Mutating a nanobody against ribosomal protein uL22

The target is large ribosomal subunit protein uL22 from Rickettsia bellii.

Target sequence: MVQENKNFATAKAKSIRVSPRKLNLVAAFIRNMKVSEALVQLTFSPKRISKVVKACLQSAVANAENNLGLDIDRLVITNATVGKALVMKRVMPRAKGRATRINKFFSNLYITVTEKEDN

Starting nanobody, numbered sequentially along the chain: QVQLQESGGGLVQAGGSLRLSCTTSGFLGDDSVLSWFRQAPGEEREFVGEIYIFTGGTRYADSVKGRFTISRDNAKNTFYLQMNSLKTEDTAVYYCARRSVYLQSLSEENFDPWGQGTQVTVSS

Predicted structure:
């Protein structure tokens, strides 16, 4: 790979205690949105999941600004993907020797912000 | 199967306001996006704006941003398109439609169901 000027930055949030399905609903919402707009919408969203997504987005923005000197006002969310991390399988005892399986889902979140030209 | 029905269309003077409604026959799942489109005669359907059911967040086409607002009334399964500062260019049949949040393209085949449409006519 030839070294080129980098116009994007990434952030990862690992082992989030939220199902991949619910996390992806919020990730899909912010995909292709300007970072400034996404931060506002995530801040005022009533969902607790939105705070987790906002934190990951802020990390990507900080990486873009601090490490690459990119202009925050021109950043767009070009990738917001969710991965399945861990499923904790638990057994809860029931009366009369029966047991119930309980699944605990963990997720990973990957956000990429890219500096785009105006408009 | 959920059904969508628009209402509130009509004739309005340029500069005026109109509120459209989209009533759903049942609950839209949290993986749904409720979108508004419009179609002028002889033209393709044009995206106007949408609301994400899970987050409540909204997006708008540049041509209507600042003039149109989408909202919802969960108690009545009704979504609204408030149209302010109307222009003659806004004359069209307006449709509401549902897509999955996972289908990112705004191609017409990604929407099911569609409403039947309501006519909005803006006179000068």
């Amino acid at each position: 790979m030839v070294q080129e000027n980098k116009n994007f930055a990434t952030a990862k949030a690992k082992s989030i205690r939220v199902s991949p399905r619910k996390l992806n609903l919020v990730a899909a919402f912010i995909r292709n949105m300007k970072v400034s707009e996404a931060l506002v919408q995530l801040t005022f969203s009533p969902k607790r999941i939105s705070k987790v997504v906002k934190a990951c987005l802020q990390s990507a923005v900080a990486n873009a600004e601090n490490n690459l000197g990119l202009d925050i006002d021109r950043l767009v969310i070009t990738n917001a993907t969710v991965g399945k991390a861990l499923v904790m399988k638990r057994v809860m005892p029931r009366a009369k020797g029966r047991a119930t399986r309980i699944n605990k889902f963990f997720s990973n979140l990957y956000i990429t912000v890219t500096e785009k030209e105006d408009n | 199967q959920v059904q969508l029905q628009e209402s509130g269309g009509g004739l309005v003077q340029a500069g005026g306001s109109l509120r459209l409604s989209c009533t759903t026959s049942g609950f839209l799942g949290d993986d749904s996006v409720l979108s508004w489109f419009r179609q002028a005669p002889g033209e393709e359907r044009e995206f106007v704006g949408e609301i994400y059911i899970f987050t409540g967040g909204t997006r708008y086409a540049d041509s209507v941003k600042g003039r149109f607002t989408i909202s919802r009334d969960n108690a009545k399964n009704t979504f609204y398109l408030q149209m302010n500062s109307l222009k003659t260019e806004d004359t069209a049949v307006y449709y509401c439609a549902r897509r999955s949040v996972y289908l990112q393209s705004l191609s017409e085949e990604n929407f099911d169901p569609w409403g039947q449409g309501t006519q909005v006519t803006v006179s000068s």

None of these binders has been made or tested, so every structure and binding effect here is a prediction.

The first variant is G57I+T58A+Y102F. In the binder's CDR2 loop, G57 grazes target F29 and Q41, and the backbone of T58 hydrogen bonds to that glutamine. In CDR3, Y102 brushes target R21, N24 and L25. The variant comes out far behind in the prediction. I57 rests against target F29, Q41 and S45, and F102 against N24 and A28, but A58 has no steady partner and binder T55 loses its contacts. No single mutation can be blamed.

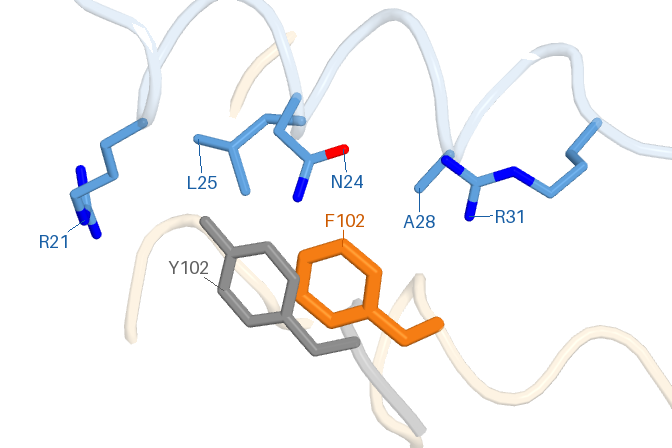
Y102F near target N24, L25 and A28, with the old side chain gray, the new one orange and target residues blue. Dashes in these pictures mark polar contacts in a single prediction; the text goes by what most predictions agree on, which may be fewer bonds.

Next is F54W+T55W+Y102D, again on the starting design. F54 lies against target L25, V26, K47 and I49, T55 against V26 and F29, and Y102 makes only glancing contact. The predicted loss is large. W55 reaches widely and D102 hydrogen bonds to target N24, but W54 leaves target V26 and I49, and binder T58 loses its backbone bond. Two adjacent tryptophans may be too bulky to seat properly.

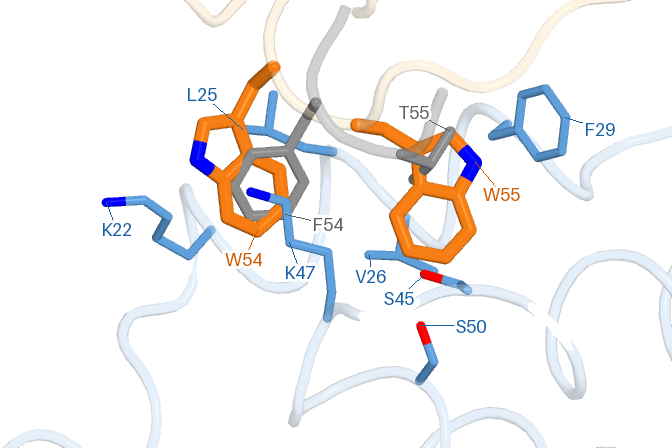
F54W and T55W beside target L25, V26, F29 and K47.

Y52L+G57I+L103Y changes a tyrosine resting on target F29, the glycine near it, and a leucine with no steady contact. This variant ranks better and becomes the working design. L52 stays on target F29, I57 covers F29, Q41 and L42, and Y103 remains off the interface. Binder V33 and E50 now reach F29 too. A closer fit around that hydrophobic ring is a plausible reason, though the mutations arrive together.

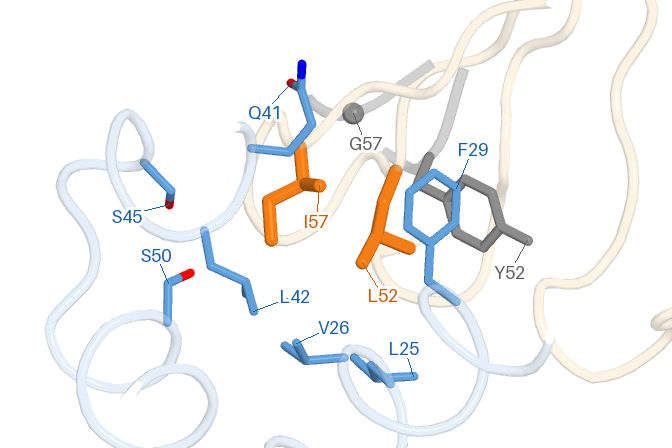
Y52L and G57I around target F29, Q41 and L42.

L52H puts histidine in place of the new leucine on target F29. It ranks far worse. H52 still meets the ring and hydrogen bonds to the backbone of target L25, while binder E50 loses its contact with F29. The new bond probably does not repay the cost of burying a polar side chain.

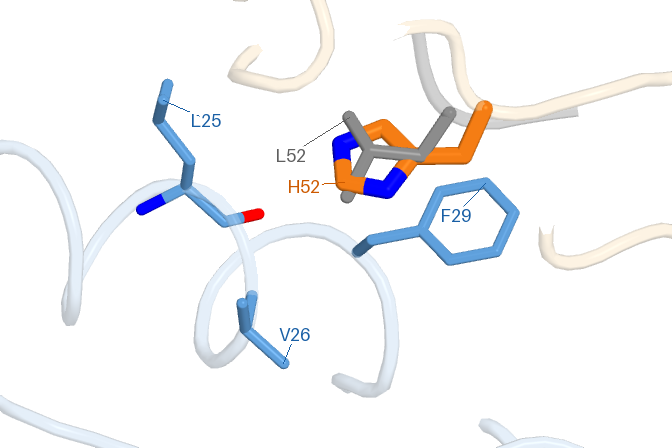
L52H beside target L25, V26 and F29.

V101W enlarges a CDR3 valine that sits against target A28 and F29. The result is a large predicted loss. The nanobody can no longer be placed reliably on the target, which suggests there is too little room here for tryptophan.

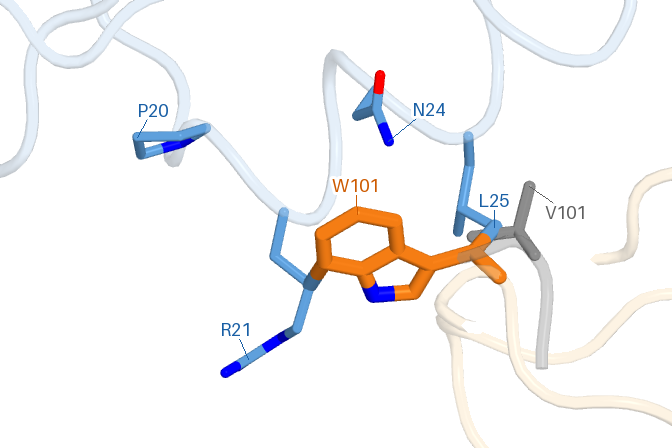
V101W near target P20, R21, N24 and L25, with the old binder laid onto the new pose.

S32D+L52Y+I57G alters a serine with no steady contact and restores the starting residues at two positions that touch target F29. It falls slightly behind in the prediction. D32 finds no partner, Y52 keeps F29 and G57 only skims the surface. Binder V33 and E50 lose the ring, perhaps partly offset by a new salt bridge from binder D31 to target R21.

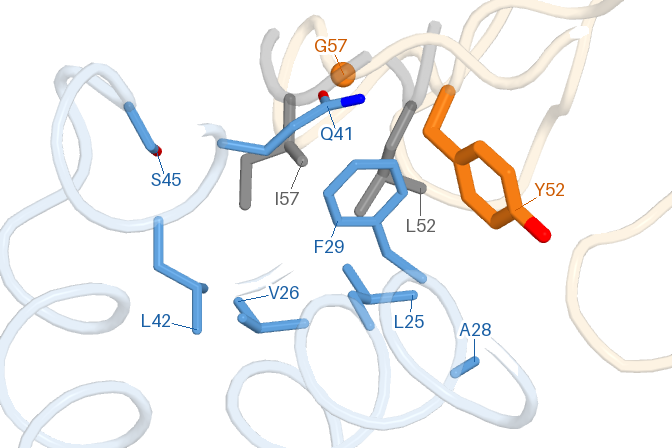
L52Y and I57G near target F29, Q41 and L42.

I57Y+R59W+Q104W introduces three aromatics. Beforehand, I57 contacts target F29, Q41 and L42, R59 lies on target F29 and M33 and bonds to the F29 backbone, and Q104 bonds to the backbone of target A28. The variant ranks far worse. No dependable binding geometry emerges, so overcrowding is only a guess.

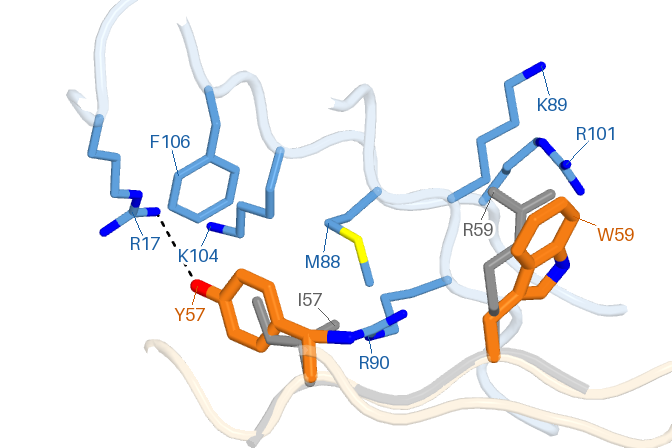
I57Y and R59W near target R17, M88, R90 and F106, with the old binder laid onto the new pose.

In I57M+T58Y+V101T, the outgoing residues are the isoleucine on target F29, Q41 and L42, the threonine hydrogen bonded to Q41, and the valine on A28 and F29. The prediction is a loss. M57 adds target I30 and Y58 keeps the bonds to Q41, but T101 makes only faint contact, and binder R59 no longer lies against F29 or M33. Looser hydrophobic packing may outweigh the additions.

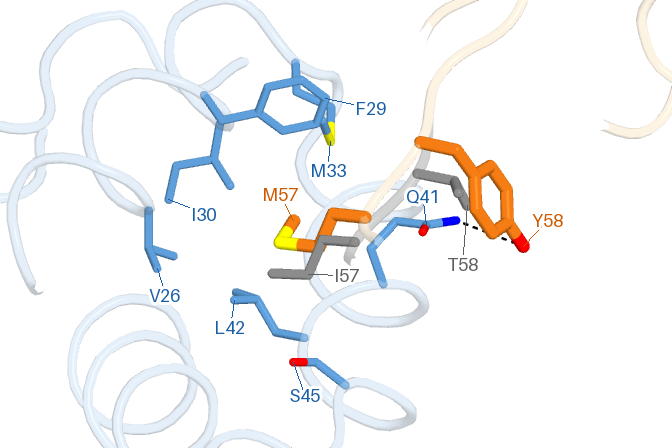
I57M and T58Y beside target F29, I30, Q41 and L42.

T58V swaps a hydroxyl for a methyl on a residue that bonds to target Q41 through both backbone and side chain. It comes out ahead in the prediction and is carried forward. V58 leans on Q41 without either bond, and target K47 passes from binder T55 to F54. The hydroxyl seems dispensable, perhaps because its bond gains little over bonding to water.

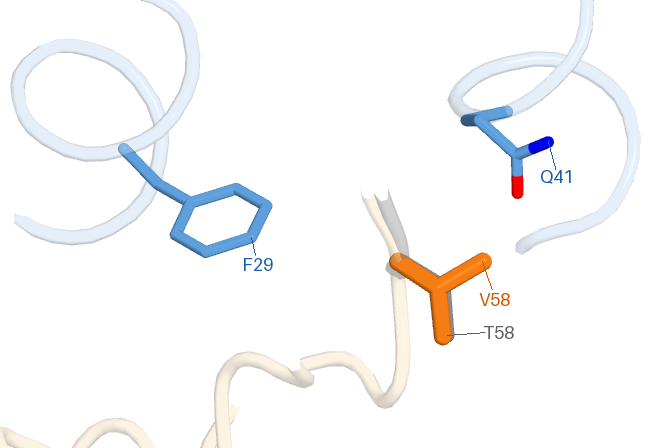
T58V next to target F29 and Q41.

L52Y, this time alone, replaces the leucine on target F29. The variant lands far behind in the prediction. Y52 still touches the ring, but binder V33 and E50 lose it, and a new salt bridge from binder R59 to target E37 does not compensate. Tyrosine costs much less in the earlier variant that also restores G57, so Y52 and I57 may compete for space around F29. The first variant has that same pairing.

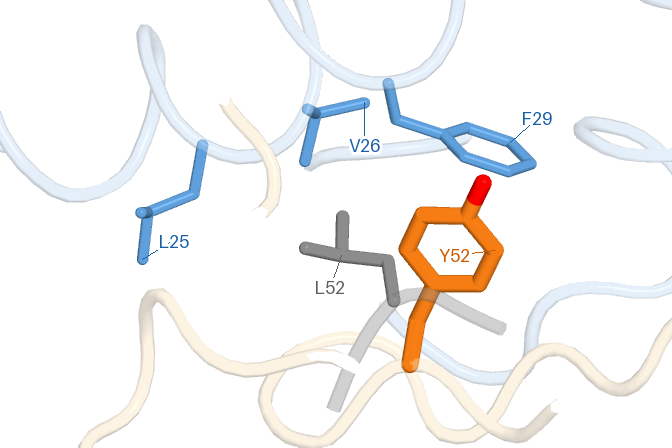
L52Y beside target L25, V26 and F29.

V58A+S100N+Q104S changes the valine on target Q41, a serine without steady contact, and the glutamine bonded to the backbone of target A28. A slight predicted gain makes this the working design. A58 regains the backbone bond to Q41, while neither N100 nor S104 holds the target. That bond may help, but the contacts do not settle the cause.

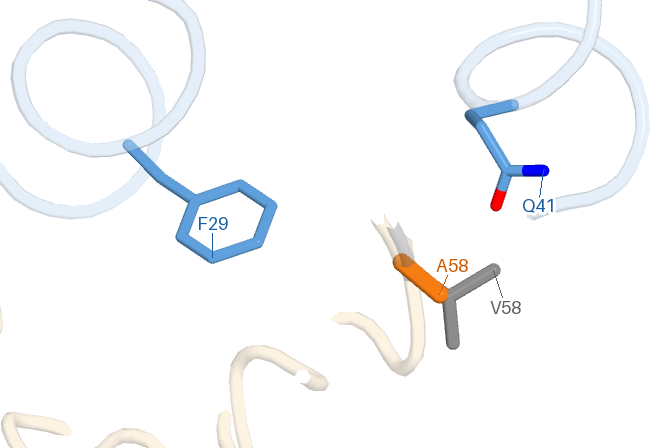
V58A next to target F29 and Q41.

F54D puts a carboxylate where a phenyl ring contacts target K22, L25, V26 and I49. It ranks far worse. The modelled complex becomes uncertain, probably because a short, charged side chain cannot cover this largely hydrophobic patch.

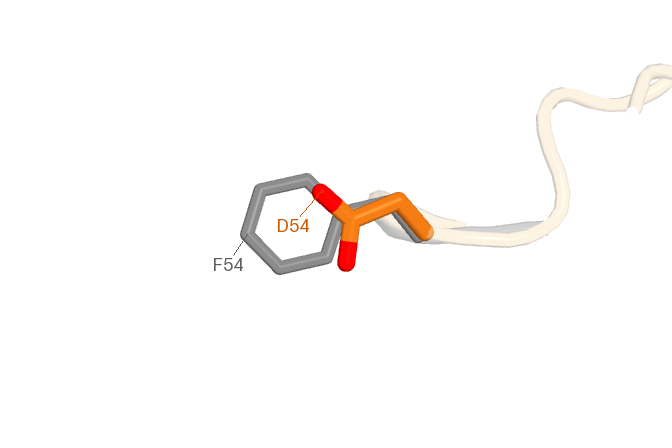
F54D with the old binder laid onto the new pose and no target residue close enough to draw.

F54D+G56D+A58T removes the same ring, along with a glycine that grazes target Q41 and the alanine whose backbone bonds to it. This variant comes out behind in the prediction. D54 forms a salt bridge with target K22 and touches L25, but gives up V26 and I49. D56 has no steady partner, and T58 bonds to Q41. Even with new salt bridges from binder D30 to target R21 and K22, charge pairing appears not to replace the ring's packing.

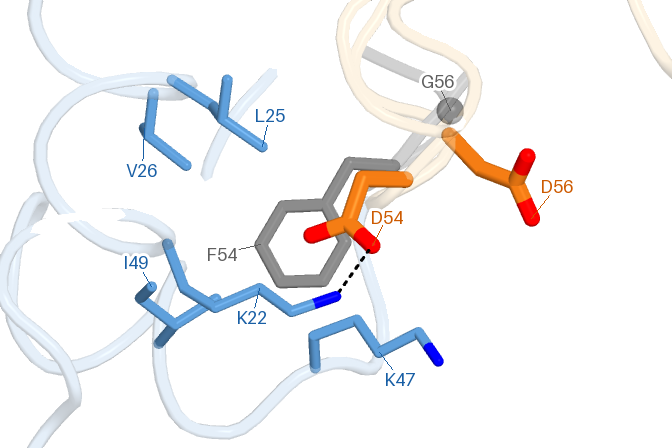
F54D and G56D near target K22, L25, V26 and I49.

D31M replaces a CDR1 aspartate that lightly brushes target L25. It ranks worse. M31 settles against L25, and binder K65 reaches target E37, so the contacts offer no clear explanation.

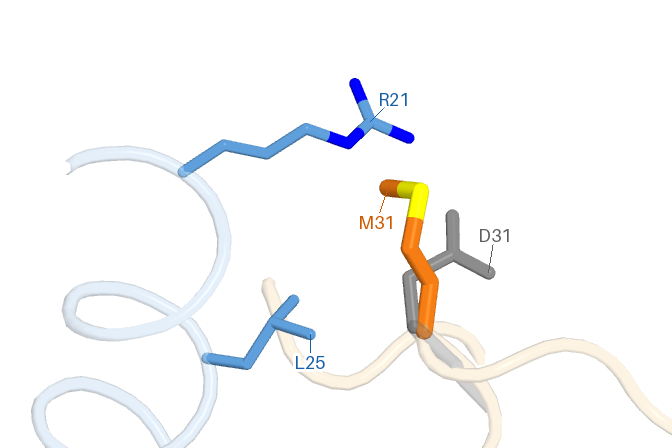
D31M beside target R21 and L25.

The best design overall carries Y52L+G57I+T58A+S100N+L103Y+Q104S. It ranks far better than the start, and its interface is predicted with confidence.

Final sequence: QVQLQESGGGLVQAGGSLRLSCTTSGFLGDDSVLSWFRQAPGEEREFVGEILIFTGIARYADSVKGRFTISRDNAKNTFYLQMNSLKTEDTAVYYCARRNVYYSSLSEENFDPWGQGTQVTVSS

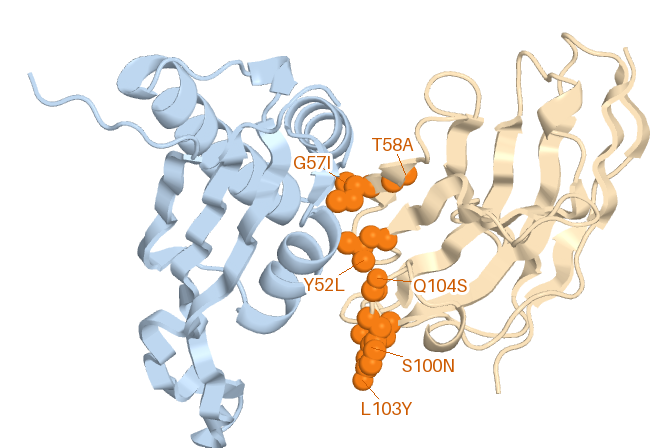
The final complex, with the target pale blue, the binder pale orange and the side chains that differ from the start as orange spheres.

The predictions favor a binder that closely surrounds target F29. Aliphatic side chains at binder positions 52 and 57 work as a pair, joined by V33, E50 and a compact V101. Binder R59 also lies on that ring and on target M33 while bonding to the target backbone. At position 54, phenylalanine is the preferred cover for target L25, V26 and I49. Position 58 does best with a small nonpolar residue beside target Q41. Around this core, the final model has binder Y102 bonding to target N24, and binder Y60 and K65 engaging target E37, though no variant isolates their value.

The predictions disfavor histidine at 52, tyrosine there alongside I57, aspartate at 54, tryptophan at 101 and methionine at 31. Variants that add several large aromatics at once also rank poorly, as do those that gain hydrogen bonds or salt bridges while loosening the hydrophobic core.